A threonine on a helix of 7,8-dihydroneopterin aldolase was the landmark of this target site: the starting nanobody met its backbone with CDR1 and packed against it with CDR3. All structures and binding changes here came from a computational model judging predicted interfaces, and none was measured.

Target: MDLVLIESLGVDTVIGVYDWERTITQRLVLDLELATDIRPAAASDDIAQTLDYAAISQRIAGFATEHAFALVETFAERLATTLREEFGIAWLRLTVRKPGAVAAAAAVGVTIVRGTRPEAT

Starting nanobody: EVQLVESGGGLVQPGGSLRLSCAASGFTFSKKLNSWVRQAPGKGLEWIGRIAKDGYKNYNPSLKSLVTISRDNSKNTLYLQMNSLRAEDTATYYCATLILIALFTAEIYWGQGTTVTVSS

Here is the predicted structure of the unmutated complex.
């Protein structure tokens, strides 16, 4: 399975269950694995034949300004749905980390997997 | 340039109603998270509620029965309807929105506020 990777993407959003979180921004750190067949782009050396990870990254930043969720789980689920529908992504793994949520931990977060793996039959 | 301008504040009697407006310019209001926040004299910020891009509304539970948020996308304007006003609702009322200021950096932009005084 070929994957396009976006690693440690930082985006700003309003997120959390507490009132004080609703008036500030917090940075989430995202890792994405996006299934795509890279062979057409590799054969032609043509950027038009691959997933546009720059456009996807910018869409994620925009998504983060359109919503304020209480839970990182909700952020992850809704973002995954948005990306799969808008970019035609058959399968993805998305990790969303919220640094500073637990003082003793570097971050807490969730990993989700959505869609059908291209090589699964 | 991003601007948020609140209006509709003033003096109102207890039990009265008031509708505040927040006019936005320099961005597409309908594609953003939009919020109302208030600050009573000498107090901290109190979140009132918000409306997301999809129109889903979320309110502070302590204020939910007293307020309604709406948005008119054709006028690029956010509204706060307040009913059954009490002296404790005396505050400066701000609208706020989350705006990308760079490719991957966002800030909350605040209006200058409009003052509501509830008094006889």
């Amino acid at each position: 399975m070929d994957l396009v990777l976006i690693e440690s993407l930082g985006v700003d959003t309003v997120i959390g269950v507490y009132d004080w979180e609703r008036t500030i921004t917090q940075r989430l750190v995202l890792d994405l694995e996006l299934a795509t067949d890279i062979r057409p782009a590799a054969a032609s050396d043509d950027i038009a034949q691959t997933l546009d990870y720059a456009a996807i990254s910018q869409r994620i930043a925009g998504f983060a300004t359109e919503h304020a969720f209480a839970l990182v789980e909700t952020f992850a689920e809704r973002l995954a749905t948005t990306l799969r529908e808008e970019f035609g992504i058959a399968w993805l793994r998305l990790t969303v980390r919220k640094p500073g949520a637990v003082a003793a931990a570097a971050a807490v977060g969730v990993t989700i997997v959505r869609g059908t793996r291209p090589e699964a039959t | 340039e991003v601007q948020l301008v609140e209006s509709g504040g003033g003096l109102v009697q207890p039990g009265g109603s008031l509708r505040l407006s927040c006019a936005a310019s320099g961005f597409t209001f309908s594609k953003k998270l939009n919020s109302w926040v208030r600050q009573a004299p000498g107090k901290g910020l109190e979140w009132i509620g918000r409306i997301a891009k999809d129109g889903y509304k979320n309110y502070n539970p302590s204020l939910k029965s007293l307020v309604t948020i709406s948005r008119d996308n054709s006028k690029n304007t956010l509204y706060l309807q307040m009913n059954s006003l009490r002296a404790e609702d005396t505050a400066t009322y701000y609208c706020a929105t989350l705006i990308l200021i760079a490719l991957f950096t966002a800030e909350i932009y605040w209006g200058q506020g409009t003052t509501v005084t509830v008094s006889s």

Numbering is sequential along each chain rather than by an antibody scheme, and all mutations were in the binder.

## Candidate 1

Asn58→Trp changed a CDR2 residue with no steady contact, and Leu98→Gln a CDR3 residue resting on target Thr13 and Thr65. In simulations, the variant bound far less favorably than the starting design. No reliable pose emerged. A polar amide may have suited Leu98's niche poorly, though the tryptophan could also have contributed.

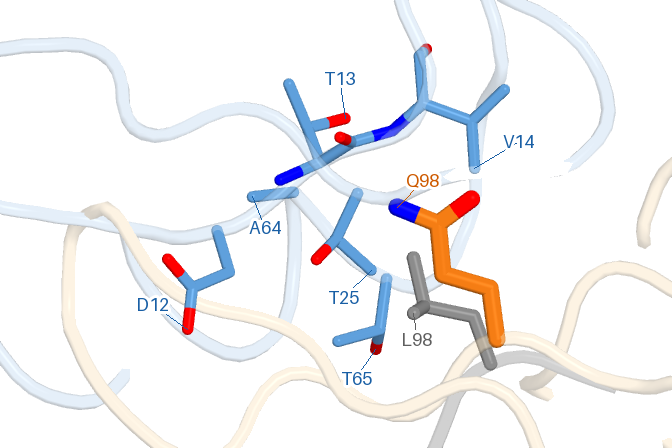
Leu98→Gln overlaid on the earlier pose near target Thr13 and Thr65, with the old side chain gray, the new one orange and target residues blue. Throughout, dashed lines are the polar contacts of just the one model drawn; the text counts only contacts that most of the models share.

## Candidate 2

Leu33→Ile altered a CDR1 residue that touched target Val14, Glu66, His67 and Ala68 and hydrogen-bonded backbone to backbone with Thr65. Asp54→Thr replaced CDR2's salt-bridge partner for target Arg78. Together they weakened predicted binding greatly. The complex was too uncertain to interpret, but losing the charge pair was a plausible cause.

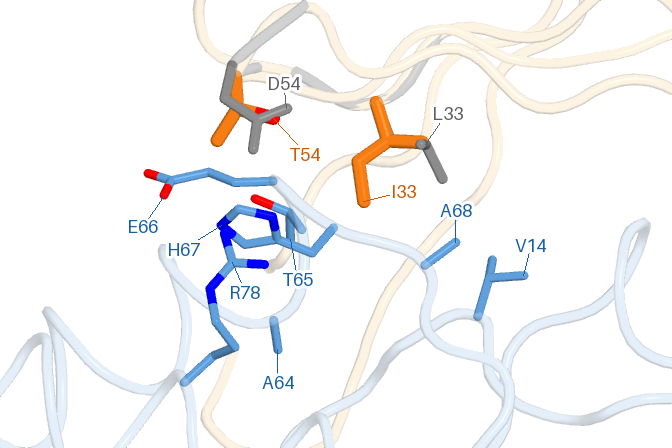
Leu33→Ile and Asp54→Thr on the earlier pose, near target Val14, His67 and Arg78.

## Candidate 3

CDR2 took Ala52→Asp and Lys53→Ser, and CDR3 took Ile99→Leu and Leu100→Gln. Ala52 had grazed target Glu66, Lys53 had salt-bridged it while near target Arg59, Ile99 had no steady partner, and Leu100 had leaned on target Ala61 and Thr65. The takeaway was that predicted binding improved, making this the running best.

Asp52 hydrogen-bonded to target His67, and Ser53 added a hydrogen bond to the backbone of target Glu66. These bonds, plus less repulsion from Arg59, probably outweighed losing the salt bridge, Leu33's backbone bond and some packing at position 100.

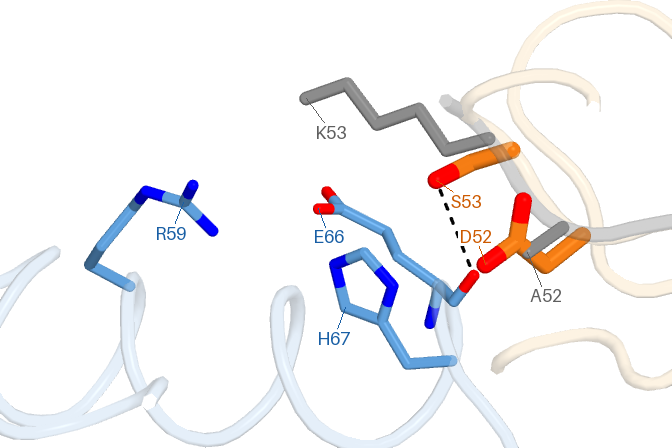
Lys53→Ser and Ala52→Asp with target Arg59, Glu66 and His67.

## Candidate 4

Ser53→Thr came with Phe104→Glu, Ala106→Tyr and Ile108→Tyr in CDR3. Ser53 had bonded to target Glu66, and Ala106's backbone to target Asp12. Phe104 had nestled against target Leu9, Ser57, Gln58 and Ala61, and Ile108 along target Thr23 to Thr25. Carrying these, the binder was expected to attach far less firmly. It found no convincing pose, perhaps because a charge had replaced a well-packed ring or the tyrosines crowded the loop.

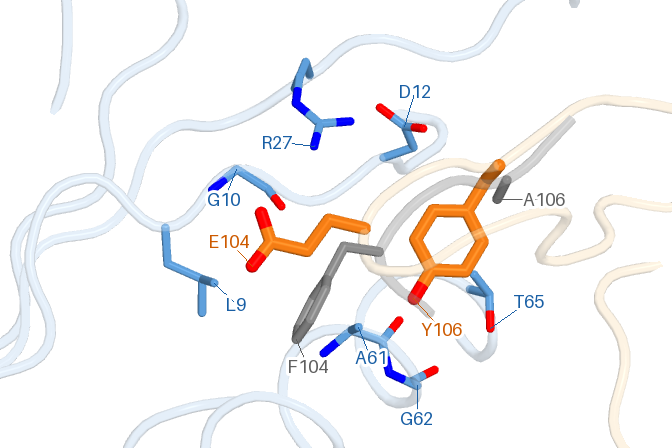
Phe104→Glu and Ala106→Tyr on the earlier pose, near target Leu9, Asp12 and Ala61.

## Candidate 5

This combined Leu33→Ala, Arg50→Tyr, Leu103→Phe and Ala106→Val. Leu33 had touched target Val14, His67 and Ala68, while Arg50 (CDR2), Leu103 (CDR3) and Ala106 had met target Ala68, Gln58 and Asp12 respectively. By the model's reckoning, the variant was about as good as the running best, which stayed.

Ala33 packed less but regained the backbone bond to target Thr65, Tyr50 and Phe103 kept their predecessors' packing partners, and Val106 added a backbone bond to target Thr25. Gains and losses seemingly cancelled.

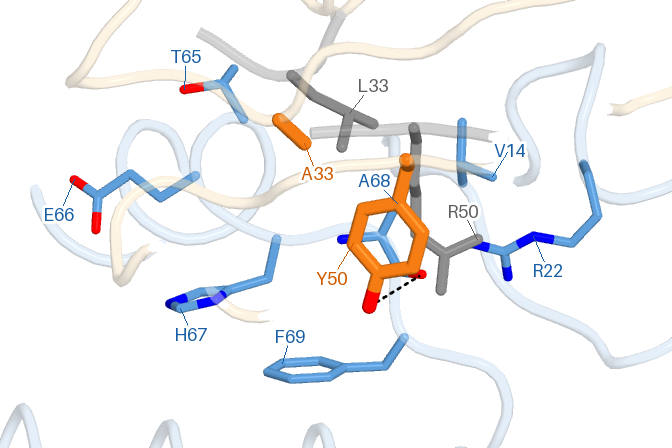
Leu33→Ala and Arg50→Tyr with target Arg22, Thr65, His67 and Ala68.

## Candidate 6

Thr105→Asn changed a CDR3 residue that only brushed target Asp12 and Arg27, and Ala106→His changed its neighbor, whose backbone bonded to Asp12. The simulated complex formed far less favorably than the running best's. No trustworthy pose remained. Since valine had been tolerated at 106, histidine may have been too bulky.

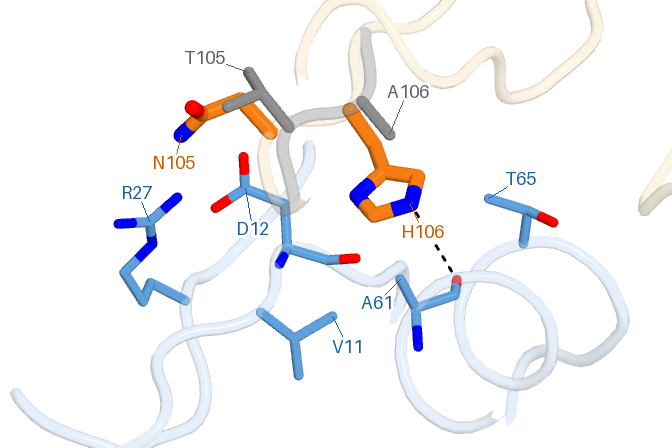
Ala106→His and Thr105→Asn with target Asp12, Arg27 and Thr65.

## Candidate 7

Leu33→Gly removed the side chain lying on target Val14, His67 and Ala68, and Asp52→Lys replaced His67's hydrogen-bond partner. The effect was to weaken modelled binding sharply. The binder could not be placed reliably. Glycine may have loosened CDR1, and a long, positive lysine was probably a poor substitute for aspartate.

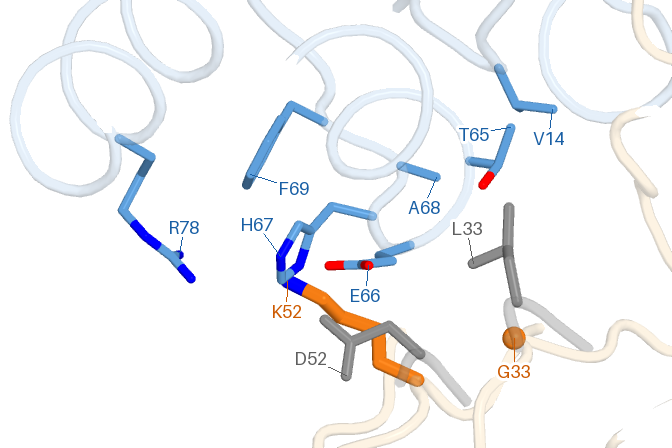
Leu33→Gly and Asp52→Lys on the earlier pose, near target Val14, His67 and Arg78.

## Candidate 8

Asp54→Asn neutralized the partner of target Arg78, alongside Leu98→Val, Leu103→Phe and Ala106→Gly. Leu98 had touched target Thr13 and Thr65, Leu103 target Gln58, and Ala106 target Asp12. The upshot was that computed binding deteriorated badly. With no dependable pose, the lost salt bridge, shorter reach at 98 and a floppier loop all remained suspects.

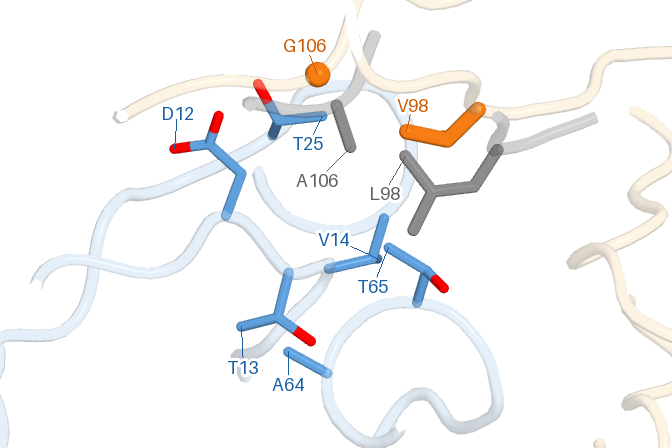
Leu98→Val and Ala106→Gly on the earlier pose, near target Asp12, Thr13 and Thr65.

## Candidate 9

Phe29→Leu changed a CDR1 residue without steady target contact, and Thr105→Arg the one skimming target Asp12 and Arg27. With both, the binder was predicted to attach more firmly, and it became the running best.

Arg105 formed a salt bridge with target Asp12 and lay against target Arg27 despite their like charges. Binder Lys32 and Leu33 gained hydrogen bonds to target Thr65, though Arg50 lost its bond to target Ala68. The salt bridge was the likeliest contributor, but was not tested alone.

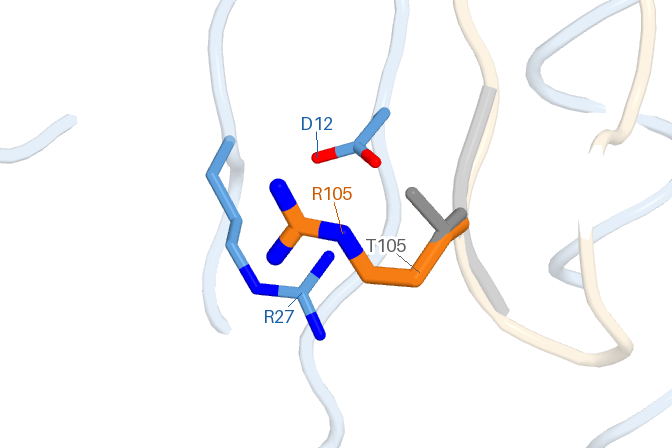
Thr105→Arg with target Asp12 and Arg27.

## Candidate 10

Asp52→Ile, Phe104→His, Ala106→His and Ile108→Ala changed the residues meeting, respectively, the target's His67, Leu9 patch, Asp12 and Thr23 to Thr25 stretch. In simulations, this variant bound far less favorably than the running best. No clear pose emerged, plausibly because a hydrogen bond and hydrophobic packing were disturbed together.

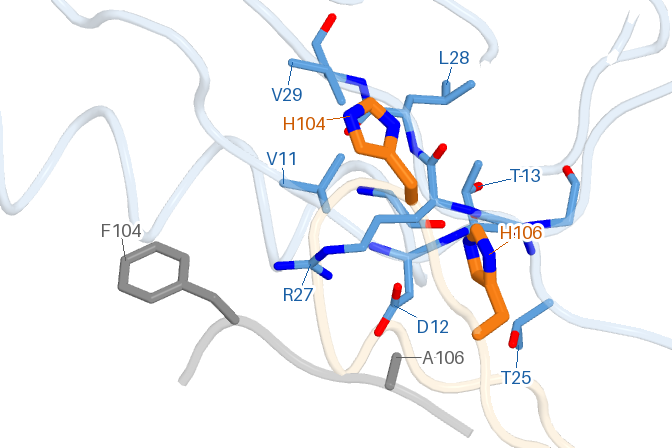
Phe104→His and Ala106→His on the earlier pose, near target Asp12, Thr25 and Arg27.

## Candidate 11

The mutations were Arg50→Lys, Tyr56→Trp, Leu98→Phe and Arg105→Tyr. Arg50 had rested on target Ala68, CDR2's Tyr56 had no steady contact, Leu98 had touched target Thr13 and Thr65, and Arg105 had paired with target Asp12. Their combined effect was to weaken predicted binding.

Phe98 reached further, to target Asp12, Val14 and Thr25, but Tyr105 lacked the salt bridge, Lys50 only grazed its partner and Ile108 slipped off target Thr25. The extra packing apparently did not compensate.

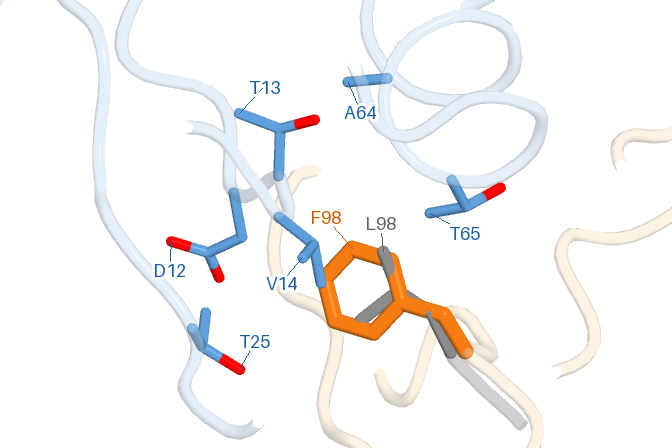
Leu98→Phe with target Asp12, Thr13, Val14, Thr25 and Thr65.

## Candidate 12

Leu33→Ala trimmed the residue on target Val14, His67 and Ala68, and Gln100→Arg replaced one in faint contact with target Ala61, Gly62 and Thr65. The computed verdict was that binding held about steady, so neither was kept. Ala33 lost target Val14 but retained its backbone bond, while Arg100 settled against target Ala61 and Thr65, possibly an even trade.

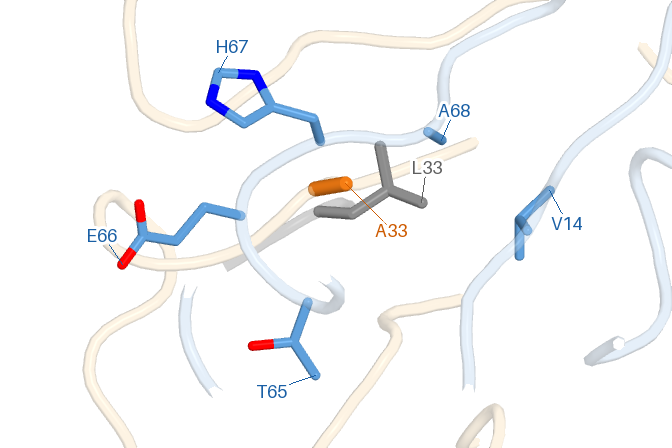
Leu33→Ala with target Val14, Thr65, His67 and Ala68.

## Candidate 13

Leu103→Pro replaced the residue against target Gln58, and Arg105→Gly the partner of target Asp12. Carrying these, the binder was expected to attach less firmly. Pro103 merely brushed target Ala61, and Gly105 could offer no salt bridge. Either loss, or altered loop flexibility, could explain the decline.

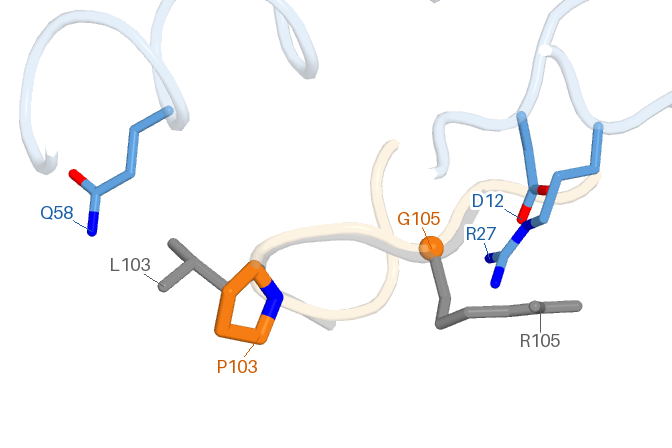
Arg105→Gly and Leu103→Pro with target Asp12, Arg27 and Gln58.

## Candidate 14

Leu33→Ile revisited the contact with target Val14, His67 and Ala68, and Arg105→Asn the one with target Asp12 and Arg27. The model judged this a weaker binder than the running best. Ile33 shifted from target Val14 toward Thr65 and Glu66, Asn105 made no salt bridge, and Asp52 lost its bond to target His67. The missing polar contacts probably mattered.

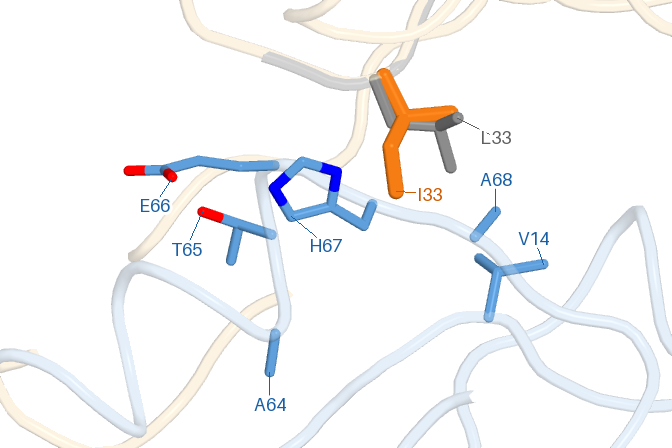
Leu33→Ile with target Val14 and Ala64 to Ala68.

## Candidate 15

Arg50→Lys changed the residue on target Ala68, and Phe104→His the ring against target Leu9, Ser57, Gln58 and Ala61. Simulated binding was less favorable than for the running best. Lys50 hydrogen-bonded to the backbone of target Ala68. His104 kept its backbone bond to target Arg27 but lost the packing, suggesting that this patch preferred a nonpolar ring.

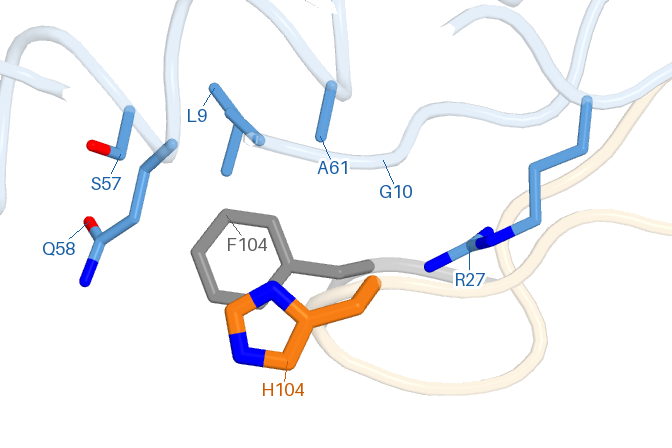
Phe104→His with target Leu9, Ser57, Gln58 and Ala61.

## Candidate 16

Lys32→Tyr replaced a CDR1 residue hydrogen-bonded to target Thr65, and Asn58→Asp one with no steady contact. What the pair did was strengthen predicted binding, and both were carried forward.

Tyr32 lay against target Thr65 and Leu98 gained target Val14, although Leu33 lost target His67. Asp58 still had no steady partner, so better packing was the more visible explanation, but a longer-range charge effect remained possible.

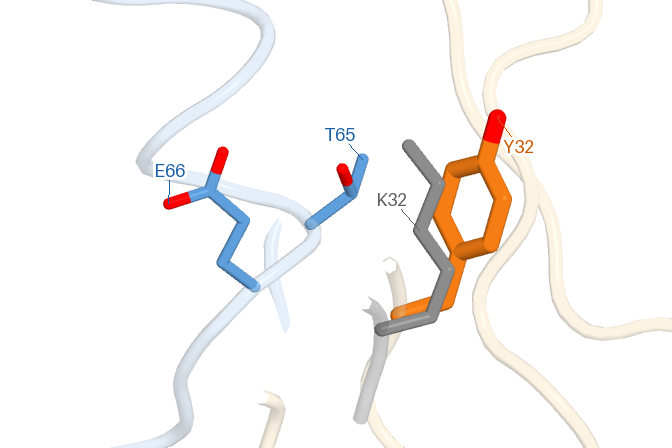
Lys32→Tyr with target Thr65 and Glu66.

## Candidate 17

Leu99→Ser and Gln100→Asp changed residues that lightly touched target Thr65, with Gln100 also grazing target Ala61 and Gly62. The takeaway was that modelled binding deteriorated. Ser99 made no steady contact and Asp100 only skimmed target Thr65, changes too small to explain the result.

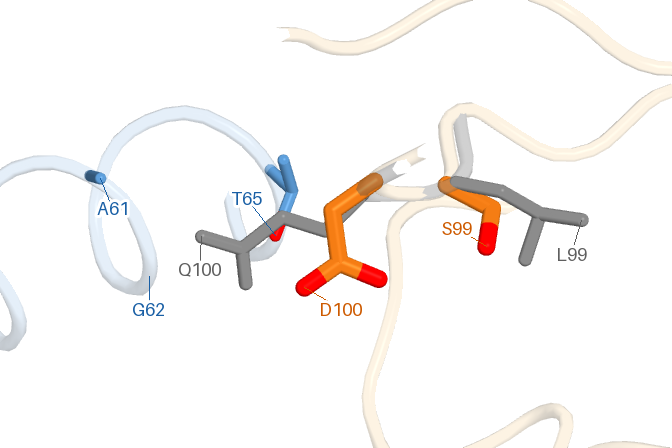
Gln100→Asp and Leu99→Ser with target Ala61, Gly62 and Thr65.

## What the predictions favored

Candidate 16 was the overall best, predicted to bind far better than the start. It carried Phe29→Leu, Lys32→Tyr, Ala52→Asp, Lys53→Ser, Asn58→Asp, Ile99→Leu, Leu100→Gln and Thr105→Arg.

Final nanobody: EVQLVESGGGLVQPGGSLRLSCAASGFTLSKYLNSWVRQAPGKGLEWIGRIDSDGYKDYNPSLKSLVTISRDNSKNTLYLQMNSLRAEDTATYYCATLLQIALFRAEIYWGQGTTVTVSS

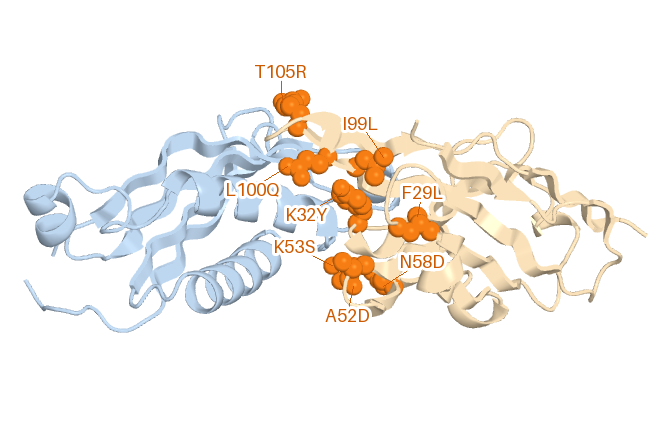
The final complex, with the target pale blue, the binder pale orange and side chains that differ from the start as orange spheres.

Mutations always came in groups, so preferences at single positions were inferences. In CDR3, the predictions favored hydrophobic side chains that fitted: Leu98 against target Thr13, Val14 and Thr65, Phe104 on the target's Leu9 patch, and Ile108 along target Thr23 to Thr25. They also favored Arg105 opposite target Asp12, and a compact alanine or valine at 106.

In CDR2 they favored short polar residues: Asp52 for target His67, Ser53 for the backbone of target Glu66, and Asp54 for target Arg78. In CDR1 they favored Tyr32 on target Thr65, with leucine or alanine at 33.

The changes to avoid, by these predictions, were polar replacements for Phe104, loss of the charges at 52, 54 or 105, swaps at Leu98, and glycine or a bulky ring at 106.